Client: The site on this DUF177 domain-containing protein is mostly strand surface, with many acidic side chains around a tryptophan. How does a nanobody cover the ring without stranding those charges away from water?

Consultant: In principle, with nonpolar surface for the ring and charged or hydrogen-bonding partners for the acids. Whether a particular side chain fits depends on geometry.

Client: The target sequence is: MNYNVSQLLKEPTGSEREFDIDEGGFGDPEYTVDYASGSVTMVRTHHGVWVQGQLTVRVAQDCSRCLTDFSQILELELDEEYFPEVDVRTGRRELPPDDWEGLYIGADHMLDLGEATRQSALAVLPLKPLCKPDCVGICDRCGVDQNHSTCDCYAMEIDPRWAALQSLIIEPGT

The starting nanobody is: QVQLVESGGGLVQAEGSLRLSCLVSGDVSDLRNIGWYRQAPGKQREFVARIYSSGRIDYADSVRGRFTISKDNSKKTLYLQMGSLQPEDTAVYYCRLWKGRTYWGQGTQVTVSS

Here is the predicted structure of the unmutated complex.
């Protein structure tokens, strides 16, 4: 989700742009936002562009216990500053202040709102997500989802998660 | 249920000083992303000064060096110390808070006579 901020960067400090957000699909490989809606304001600062707003997002995750895909709804408050890597007027590379901890606007003057959104979402997501609070998970021997079934796998040697994947495995040397 | 109330405006001679206050009431524990705007008659509202959540402060070029923004979290109050005032600083001054959404005060009139 990219916004051209070249004109905003040429405007005085305090200049603003407002955007209504209603967009799907802008995740990274480890974390995927399925949908985002809300509003953001982009403010010209002395250094760059400040992004501020409120988004409702849906995040696709895998349950840490049963491996089922599920979605989680998050309410995010965006509050991030972006520094332009090049001066919009001259095209010369710029260096941020020594203590810069914010985000960056690339040489094409495109602001990646998805980056601020991903960082805000990661700050609130659990390290071990669960599809539901009382998820009992997969049997560690046969891989059956114990939320829906039972098993008697203490006689089995193989990892149950591999068995549950139903792969066309050629069994070497059983 | 956030409310902002400005005070401290008035009439002042050129080169004089004023201190504006903005009292924030409601469910706000820390004054982050808060600032001042102003609107002269017949003109668009313009940025004056802002404190960002990082603690960095920005000023409009027209007031840099003459105005100082500050806050007191314990009193939930934002301040604008205005020095070396000129007739072109005459405007209604507004407090603005960003907390999930934007909030505005009712404004306080500052009039600088020559």
């Amino acid at each position: 989700m990219n916004y051209n901020v070249s004109q905003l960067l040429k405007e005085p400090t305090g200049s603003e742009r407002e955007f209504d957000i209603d967009e799907g699909g802008f995740g990274d490989p480890e974390y995927t936002v399925d949908y985002a809606s809300g509003s953001v304001t982009m403010v010209r600062t002395h250094h760059g562009v400040w992004v501020q707003g409120q988004l409702t997002v849906r995040v696709a995750q895998d349950c840490s216990r049963c491996l089922t895909d599920f979605s989680q709804i998050l309410e995010l408050e965006l509050d991030e500053e972006y520094f332009p890597e090049v001066d919009v007027r001259t095209g010369r590379r710029e260096l941020p202040p020594d203590d810069w901890e914010g985000l960056y606007i690339g040489a094409d003057h495109m602001l990646d709102l998805g980056e601020a959104t991903r960082q805000s979402a990661l700050a609130v997501l659990p390290l071990k997500p669960l599809c539901k609070p009382d998820c009992v998970g997969i049997c560690d021997r046969c891989g059956v989802d114990q939320n829906h079934s039972t098993c008697d796998c203490y006689a089995m040697e193989i990892d149950p998660r591999w068995a549950a994947l139903q792969s066309l495995i050629i069994e070497p040397g059983t | 249920q956030v409310q902002l109330v400005e005070s401290g405006g008035g009439l002042v001679q050129a080169e004089g000083s004023l201190r504006l206050s903005c009292l924030v009431s409601g469910d706000v524990s820390d004054l982050r992303n808060i600032g001042w705007y102003r609107q002269a008659p017949g003109k668009q509202r313009e940025f004056v000064a802002r404190i960002y959540s990082s603690g960095r402060i920005d000023y409009a070029d027209s007031v840099r060096g003459r105005f100082t923004i500050s806050k007191d979290n314990s009193k939930k109050t934002l301040y604008l110390q205005m020095g070396s005032l000129q007739p072109e600083d005459t405007a209604v001054y507004y407090c603005r808070l960003w907390k999930g959404r934007t909030y505005w005060g009712q404004g306080t009139q500052v009039t600088v006579s020559s």

Consultant: Numbering runs sequentially along each chain, not by an antibody scheme. Every structure here, and every gain, loss or tie, is a computed estimate rather than a measurement. Each candidate is built on the running best and compared with it.

Client: The backbone of binder Gly100, in CDR3, hydrogen-bonds to target Glu77. Is G100R likely to be harmful to binding?

Consultant: Yes, likely harmful, so the starting design stays. The candidate has no reliable modelled placement. Arginine might seem suited to a nearby acid, but its bulk or charge may fit poorly in the loop as it stands.

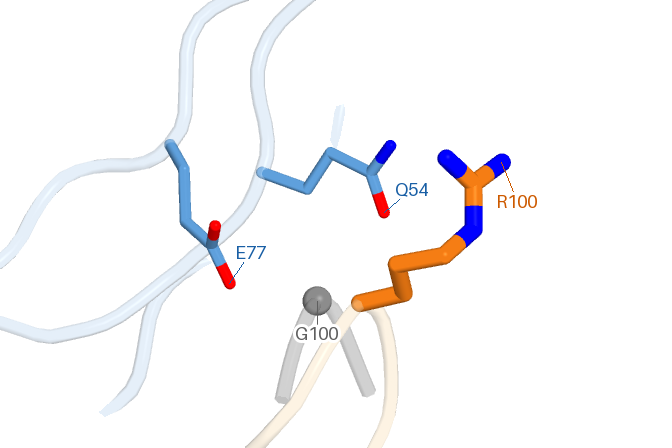
G100R overlaid on the earlier pose near target Gln54 and Glu77, with the old side chain gray, the new one orange and target residues blue. Each close-up shows one of several predicted models, with close polar atoms joined by dashes; the text follows the consensus of the predictions, so the two can differ.

Client: Binder Ser54, in CDR2, only grazes target Trp50. Does S54K favour binding or disfavour it?

Consultant: The prediction favours it, and it joins the running best. The lysine lightly touches target Glu101 and Gly102, while binder Asn33 gains contact with target Trp50. A positive charge near that acidic loop plausibly helps.

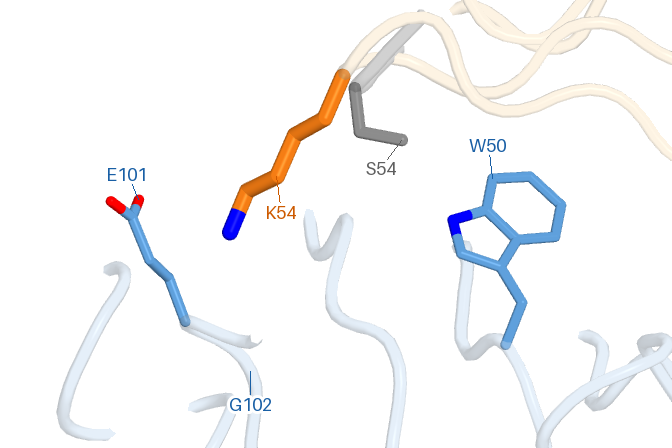
S54K with target Trp50, Glu101 and Gly102.

Client: In CDR2, binder Arg56 lies against target His47 and forms a salt bridge with target Glu81, while binder Gly100 has its backbone bond to target Glu77. Is R56K/G100R a poorer binder than the running best?

Consultant: Yes, a much poorer one by prediction, and it is dropped. No convincing complex emerges. G100R was already unfavourable alone, so the lysine's share is unclear from this pair.

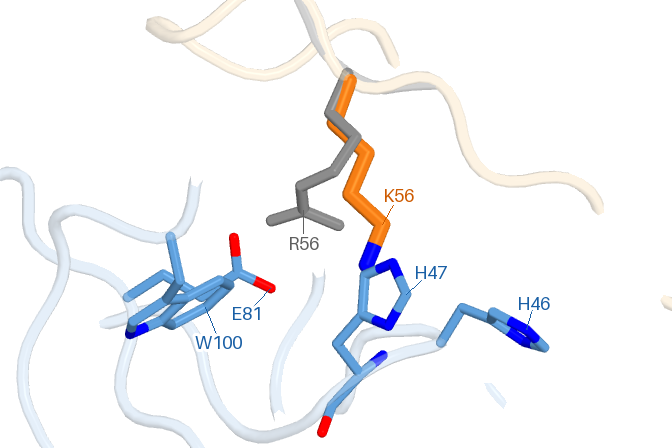
R56K superimposed on the earlier pose, with target His46, His47, Glu81 and Trp100.

Client: Binder Tyr52, also in CDR2, rests on target Thr45 and Trp50. Is Y52I likely to harm binding?

Consultant: No, it is likely beneficial and is carried forward. Isoleucine keeps the contact with target Trp50 but gives up Thr45. Less contact doesn't explain a gain, though this spot may prefer a side chain without a polar hydroxyl.

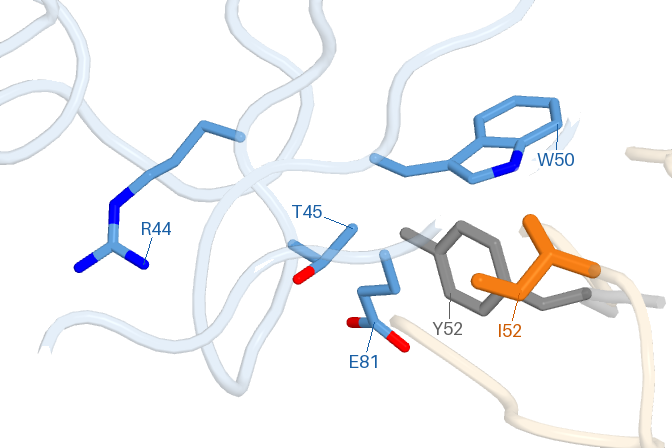
Y52I with target Arg44, Thr45, Trp50 and Glu81.

Client: Binder Asn33 in CDR1 and Arg50 in CDR2 both touch target Trp50, and Asn33 hydrogen-bonds to target Asp79. Binder Asp58 in CDR2 meets target Thr13, Thr45 and His46, bonding to the histidine's backbone. Does N33I/R50T/D58Q favour binding or disfavour it?

Consultant: It strongly disfavours predicted binding, so none is kept. The binder's position becomes uncertain. Isoleucine cannot make asparagine's hydrogen bond, threonine lacks arginine's reach, and glutamine is longer than aspartate and uncharged. Any of these could be responsible.

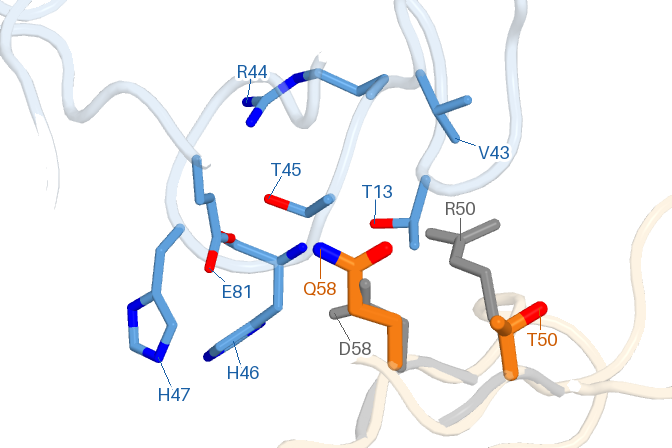
D58Q and R50T overlaid on the earlier pose, near target Thr13, Val43, Thr45 and His46.

Client: In CDR2, binder Ile52 touches target Trp50 and binder Ser53 hydrogen-bonds to target Asp79. In CDR3, binder Lys99 brushes target Glu77. Is I52F/S53Y/K99S a poorer binder than the running best?

Consultant: No, it is predicted to bind better and becomes the running best. The phenylalanine covers target Thr45, Trp50 and Glu81, and the tyrosine lies along target Asp79, Glu80 and Glu81. The serine still just brushes target Glu77. Broader coverage of the strands by the rings may explain the gain, but no single replacement can take the credit.

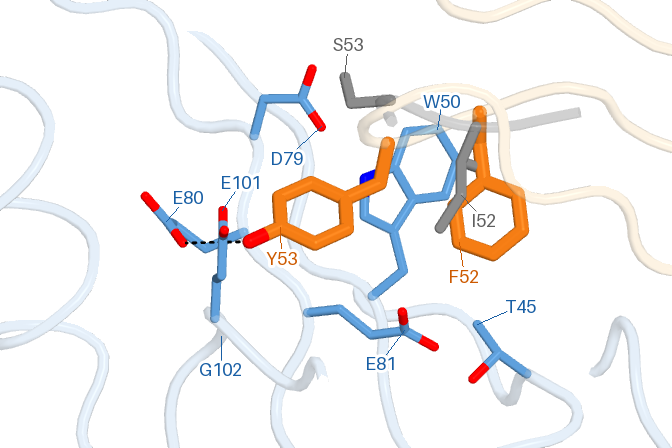
S53Y and I52F with target Thr45, Trp50, Asp79, Glu80 and Glu81.

Client: Binder Ser29, in CDR1, has no lasting contact with the target. Is S29F likely to be harmful?

Consultant: No, likely neutral, and the serine stays. Phenylalanine finds no consistent partner either, so the position probably lies outside the interface.

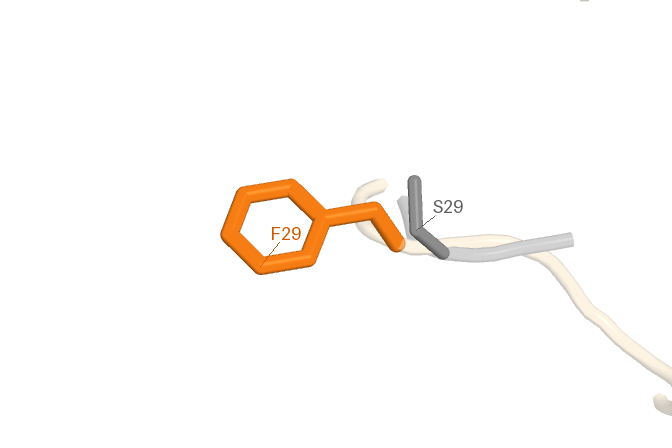
S29F, with no target residue near enough to draw.

Client: Binder Arg56 now touches target Trp100 and still pairs with target Glu81. Does R56K alone favour binding or disfavour it?

Consultant: It is computed to disfavour binding heavily, and arginine stays. The candidate has no dependable docking arrangement. Since the charge is unchanged, arginine's flat guanidinium probably matters: it can hydrogen-bond to a carboxylate and lie against a ring in ways lysine cannot match. This replacement could also account for the earlier R56K/G100R result.

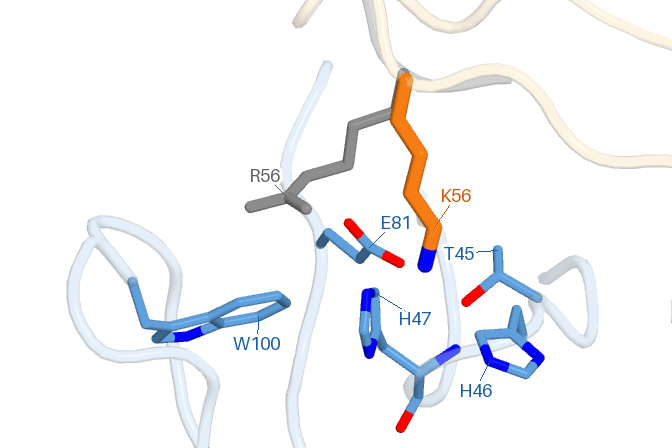
R56K placed on the earlier pose, with target Thr45, His46, His47, Glu81 and Trp100.

Client: Binder Arg96, in CDR3, makes a salt bridge with target Glu16. Is R96N a poorer binder than the running best?

Consultant: Yes, it is expected to be far poorer, and is set aside. Its placement is unresolved. Asparagine is short and neutral, so it presumably leaves that glutamate without its charged partner.

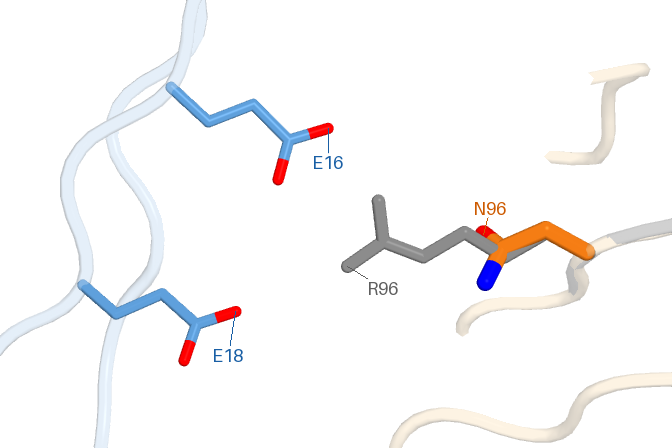
R96N superimposed on the earlier pose, with target Glu16 and Glu18.

Client: Binder Phe52 covers target Thr45, Trp50 and Glu81, binder Tyr53 runs along target Asp79 to Glu81, and binder Ser99 skims target Glu77. Is F52T/Y53F/S99D likely to harm binding?

Consultant: Yes, likely very harmful, so the running best stands. There is no trustworthy complex to inspect. Threonine offers less nonpolar surface, phenylalanine lacks a hydroxyl for the acidic strand, and aspartate brings negative charge near target Glu77. Their effects cannot be separated.

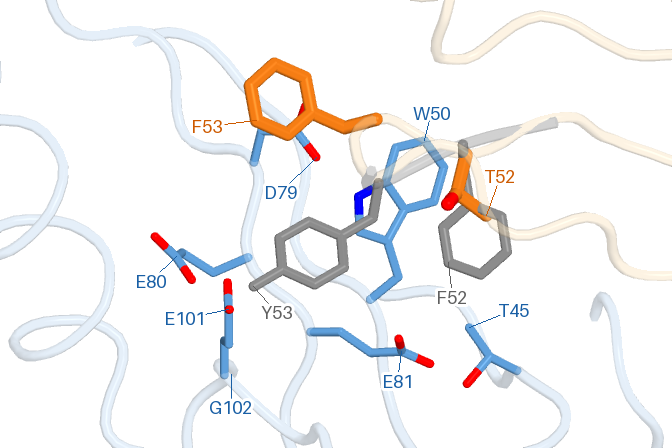
Y53F and F52T overlaid on the earlier pose, with target Thr45, Trp50, Asp79, Glu80 and Glu81.

Client: Binder Arg50 sits against target Trp50. Does R50I favour binding or disfavour it?

Consultant: The prediction strongly disfavours it, and arginine is retained. Isoleucine still touches the tryptophan, and binder Arg56 gains contact with target His47. However, binder Phe52 loses target Glu81, and binder Tyr53 loses target Asp79 and Glu80. Arginine's length or charge may help hold CDR2 against the acidic strand, so touching the ring seems insufficient.

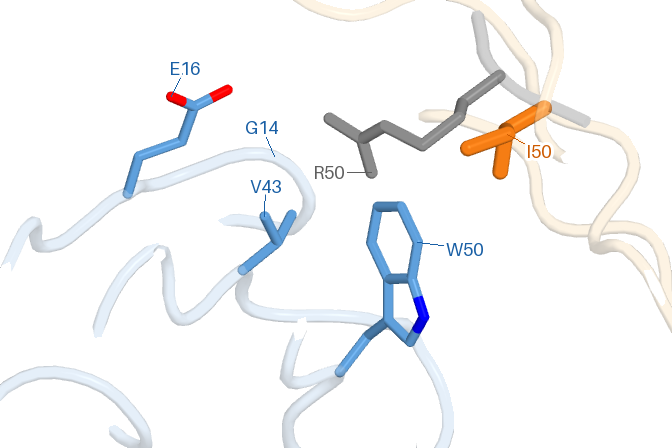
R50I with target Gly14, Glu16, Val43 and Trp50.

Client: Binder Asp58 touches target Thr13 and Thr45 and bonds to the backbone of target His46. Binder Arg96 pairs with target Glu16, and binder Gly100 now only grazes target Gln52, Gln54 and Glu77. Is D58S/R96E/G100N a poorer binder than the running best?

Consultant: Yes, far poorer as modelled, and it is discarded. No clear binding mode appears. A glutamate facing target Glu16 would turn attraction into repulsion, which fits the R96N result, though the other replacements may contribute.

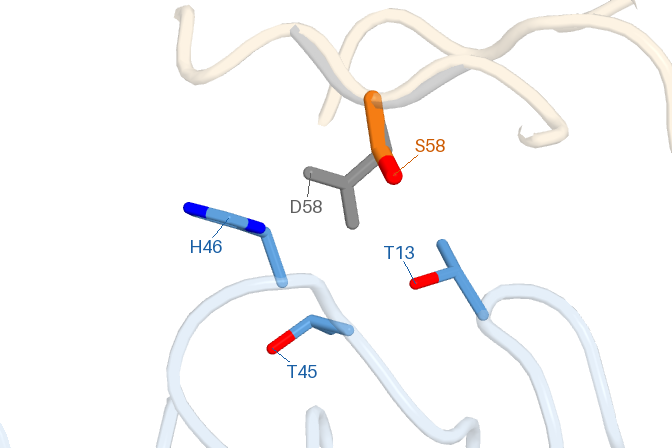
D58S placed on the earlier pose, with target Thr13, Thr45 and His46.

Client: Binder Asn33 touches target Trp50 and bonds to target Asp79, while binder Phe52 and Asp58 have the contacts just described, on either side of target Thr45. Is N33G/F52Y/D58E likely to be harmful?

Consultant: Yes, the predicted harm is large, and nothing is carried forward. The binder has no well-defined position. Glycine removes the hydrogen-bonding side chain, tyrosine restores the hydroxyl, and glutamate may overshoot the backbone of target His46. None is singled out.

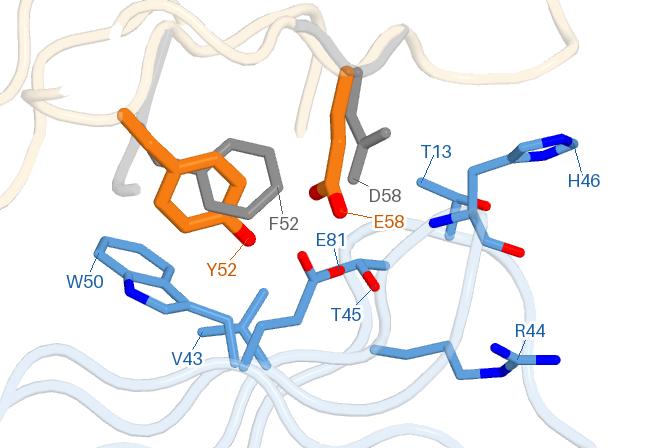
F52Y and D58E superimposed on the earlier pose, with target Thr13, Thr45, His46, Trp50 and Glu81.

Client: In the running best, binder Arg32 in CDR1 forms a salt bridge with target Asp79. Does R32L favour binding or disfavour it?

Consultant: It sharply disfavours computed binding, so arginine stays. The complex becomes too uncertain to read. Leucine cannot pair with a carboxylate, and losing that attraction is the likely cost.

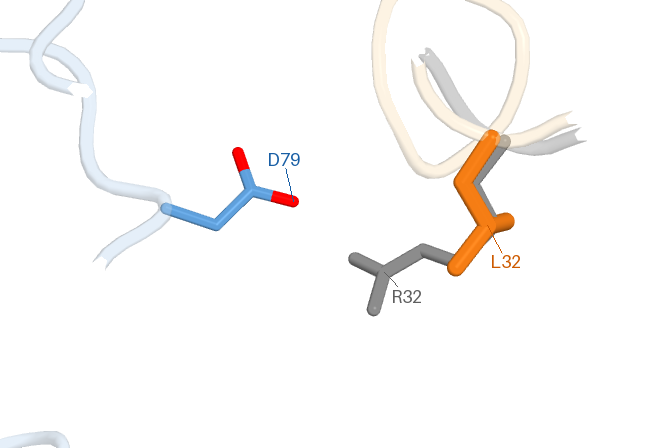
R32L overlaid on the earlier pose, with target Asp79.

Client: In CDR3, binder Gly100 lightly touches target Gln52, Gln54 and Glu77, and binder Arg101 skims target Gln54. Is G100R/R101G a poorer binder than the running best?

Consultant: No, it is a better binder by prediction, and both replacements are kept. Each new residue only grazes target Gln54, but the backbone of binder Ser99 gains a hydrogen bond to it. G100R was unfavourable in earlier designs that kept binder Arg101. Moving the glycine along may let the loop settle differently without adding charge, though the intervening replacements could matter too.

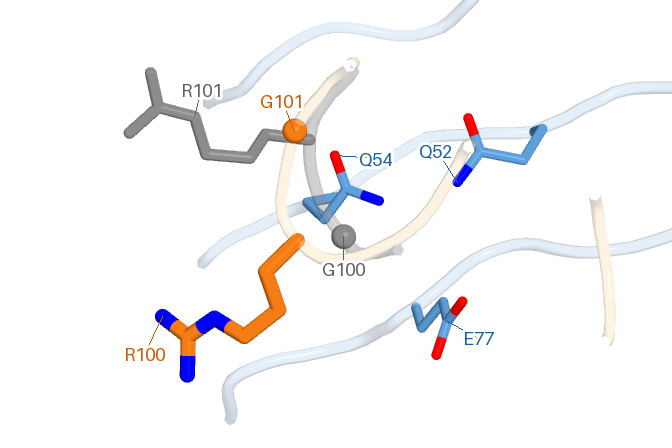
G100R and R101G with target Gln52, Gln54 and Glu77.

Client: Which design is best overall?

Consultant: That one, carrying Y52F/S53Y/S54K/K99S/G100R/R101G relative to the start. It is predicted to bind far better than the starting nanobody, with a confidently modelled interface.

Its sequence is: QVQLVESGGGLVQAEGSLRLSCLVSGDVSDLRNIGWYRQAPGKQREFVARIFYKGRIDYADSVRGRFTISKDNSKKTLYLQMGSLQPEDTAVYYCRLWSRGTYWGQGTQVTVSS

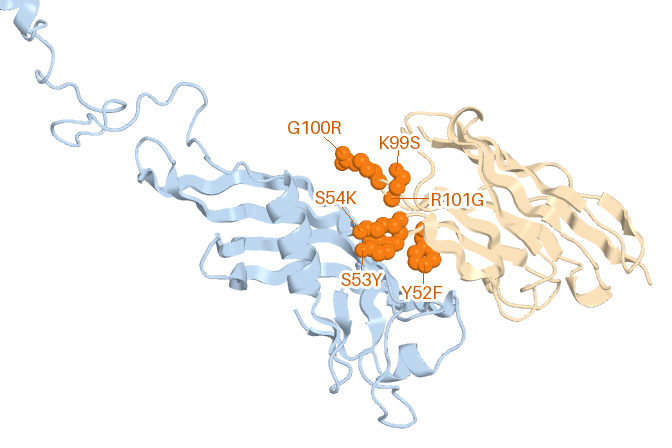
The final complex, with the target pale blue, the binder pale orange and side chains that differ from the start as orange spheres.

Client: What does this target want from a binder?

Consultant: The predictions favour a covered tryptophan surrounded by well-placed charges. Binder Asn33, Arg50, Phe52 and Trp98 enclose target Trp50, with a nonpolar side chain preferred at binder position 52 and arginine over isoleucine at 50.

For the acids, they favour binder Arg96 against target Glu16, binder Arg56 against target Glu81, and binder Lys54, which ends up salt-bridged to target Glu101. Binder Arg32 also seems worth keeping, although its bridge to target Asp79 is not evident in the final model.

Hydrogen bonds complete the interface: binder Asn33 to target Asp79, Tyr53 to target Glu80, Asp58 to the target His46 backbone, and the Ser99 backbone to target Gln54. These binder residues changed only in combinations, so their individual worth is less certain. In the binder framework, the untested Tyr37 bonds to target Glu16, and Phe47, also untested, rests on target Thr13 and Gly14.

The predictions argue against neutralising or reversing the arginines that meet acids, treating lysine as their equal at binder position 56, or placing arginine at binder position 100 while keeping its neighbour Arg101.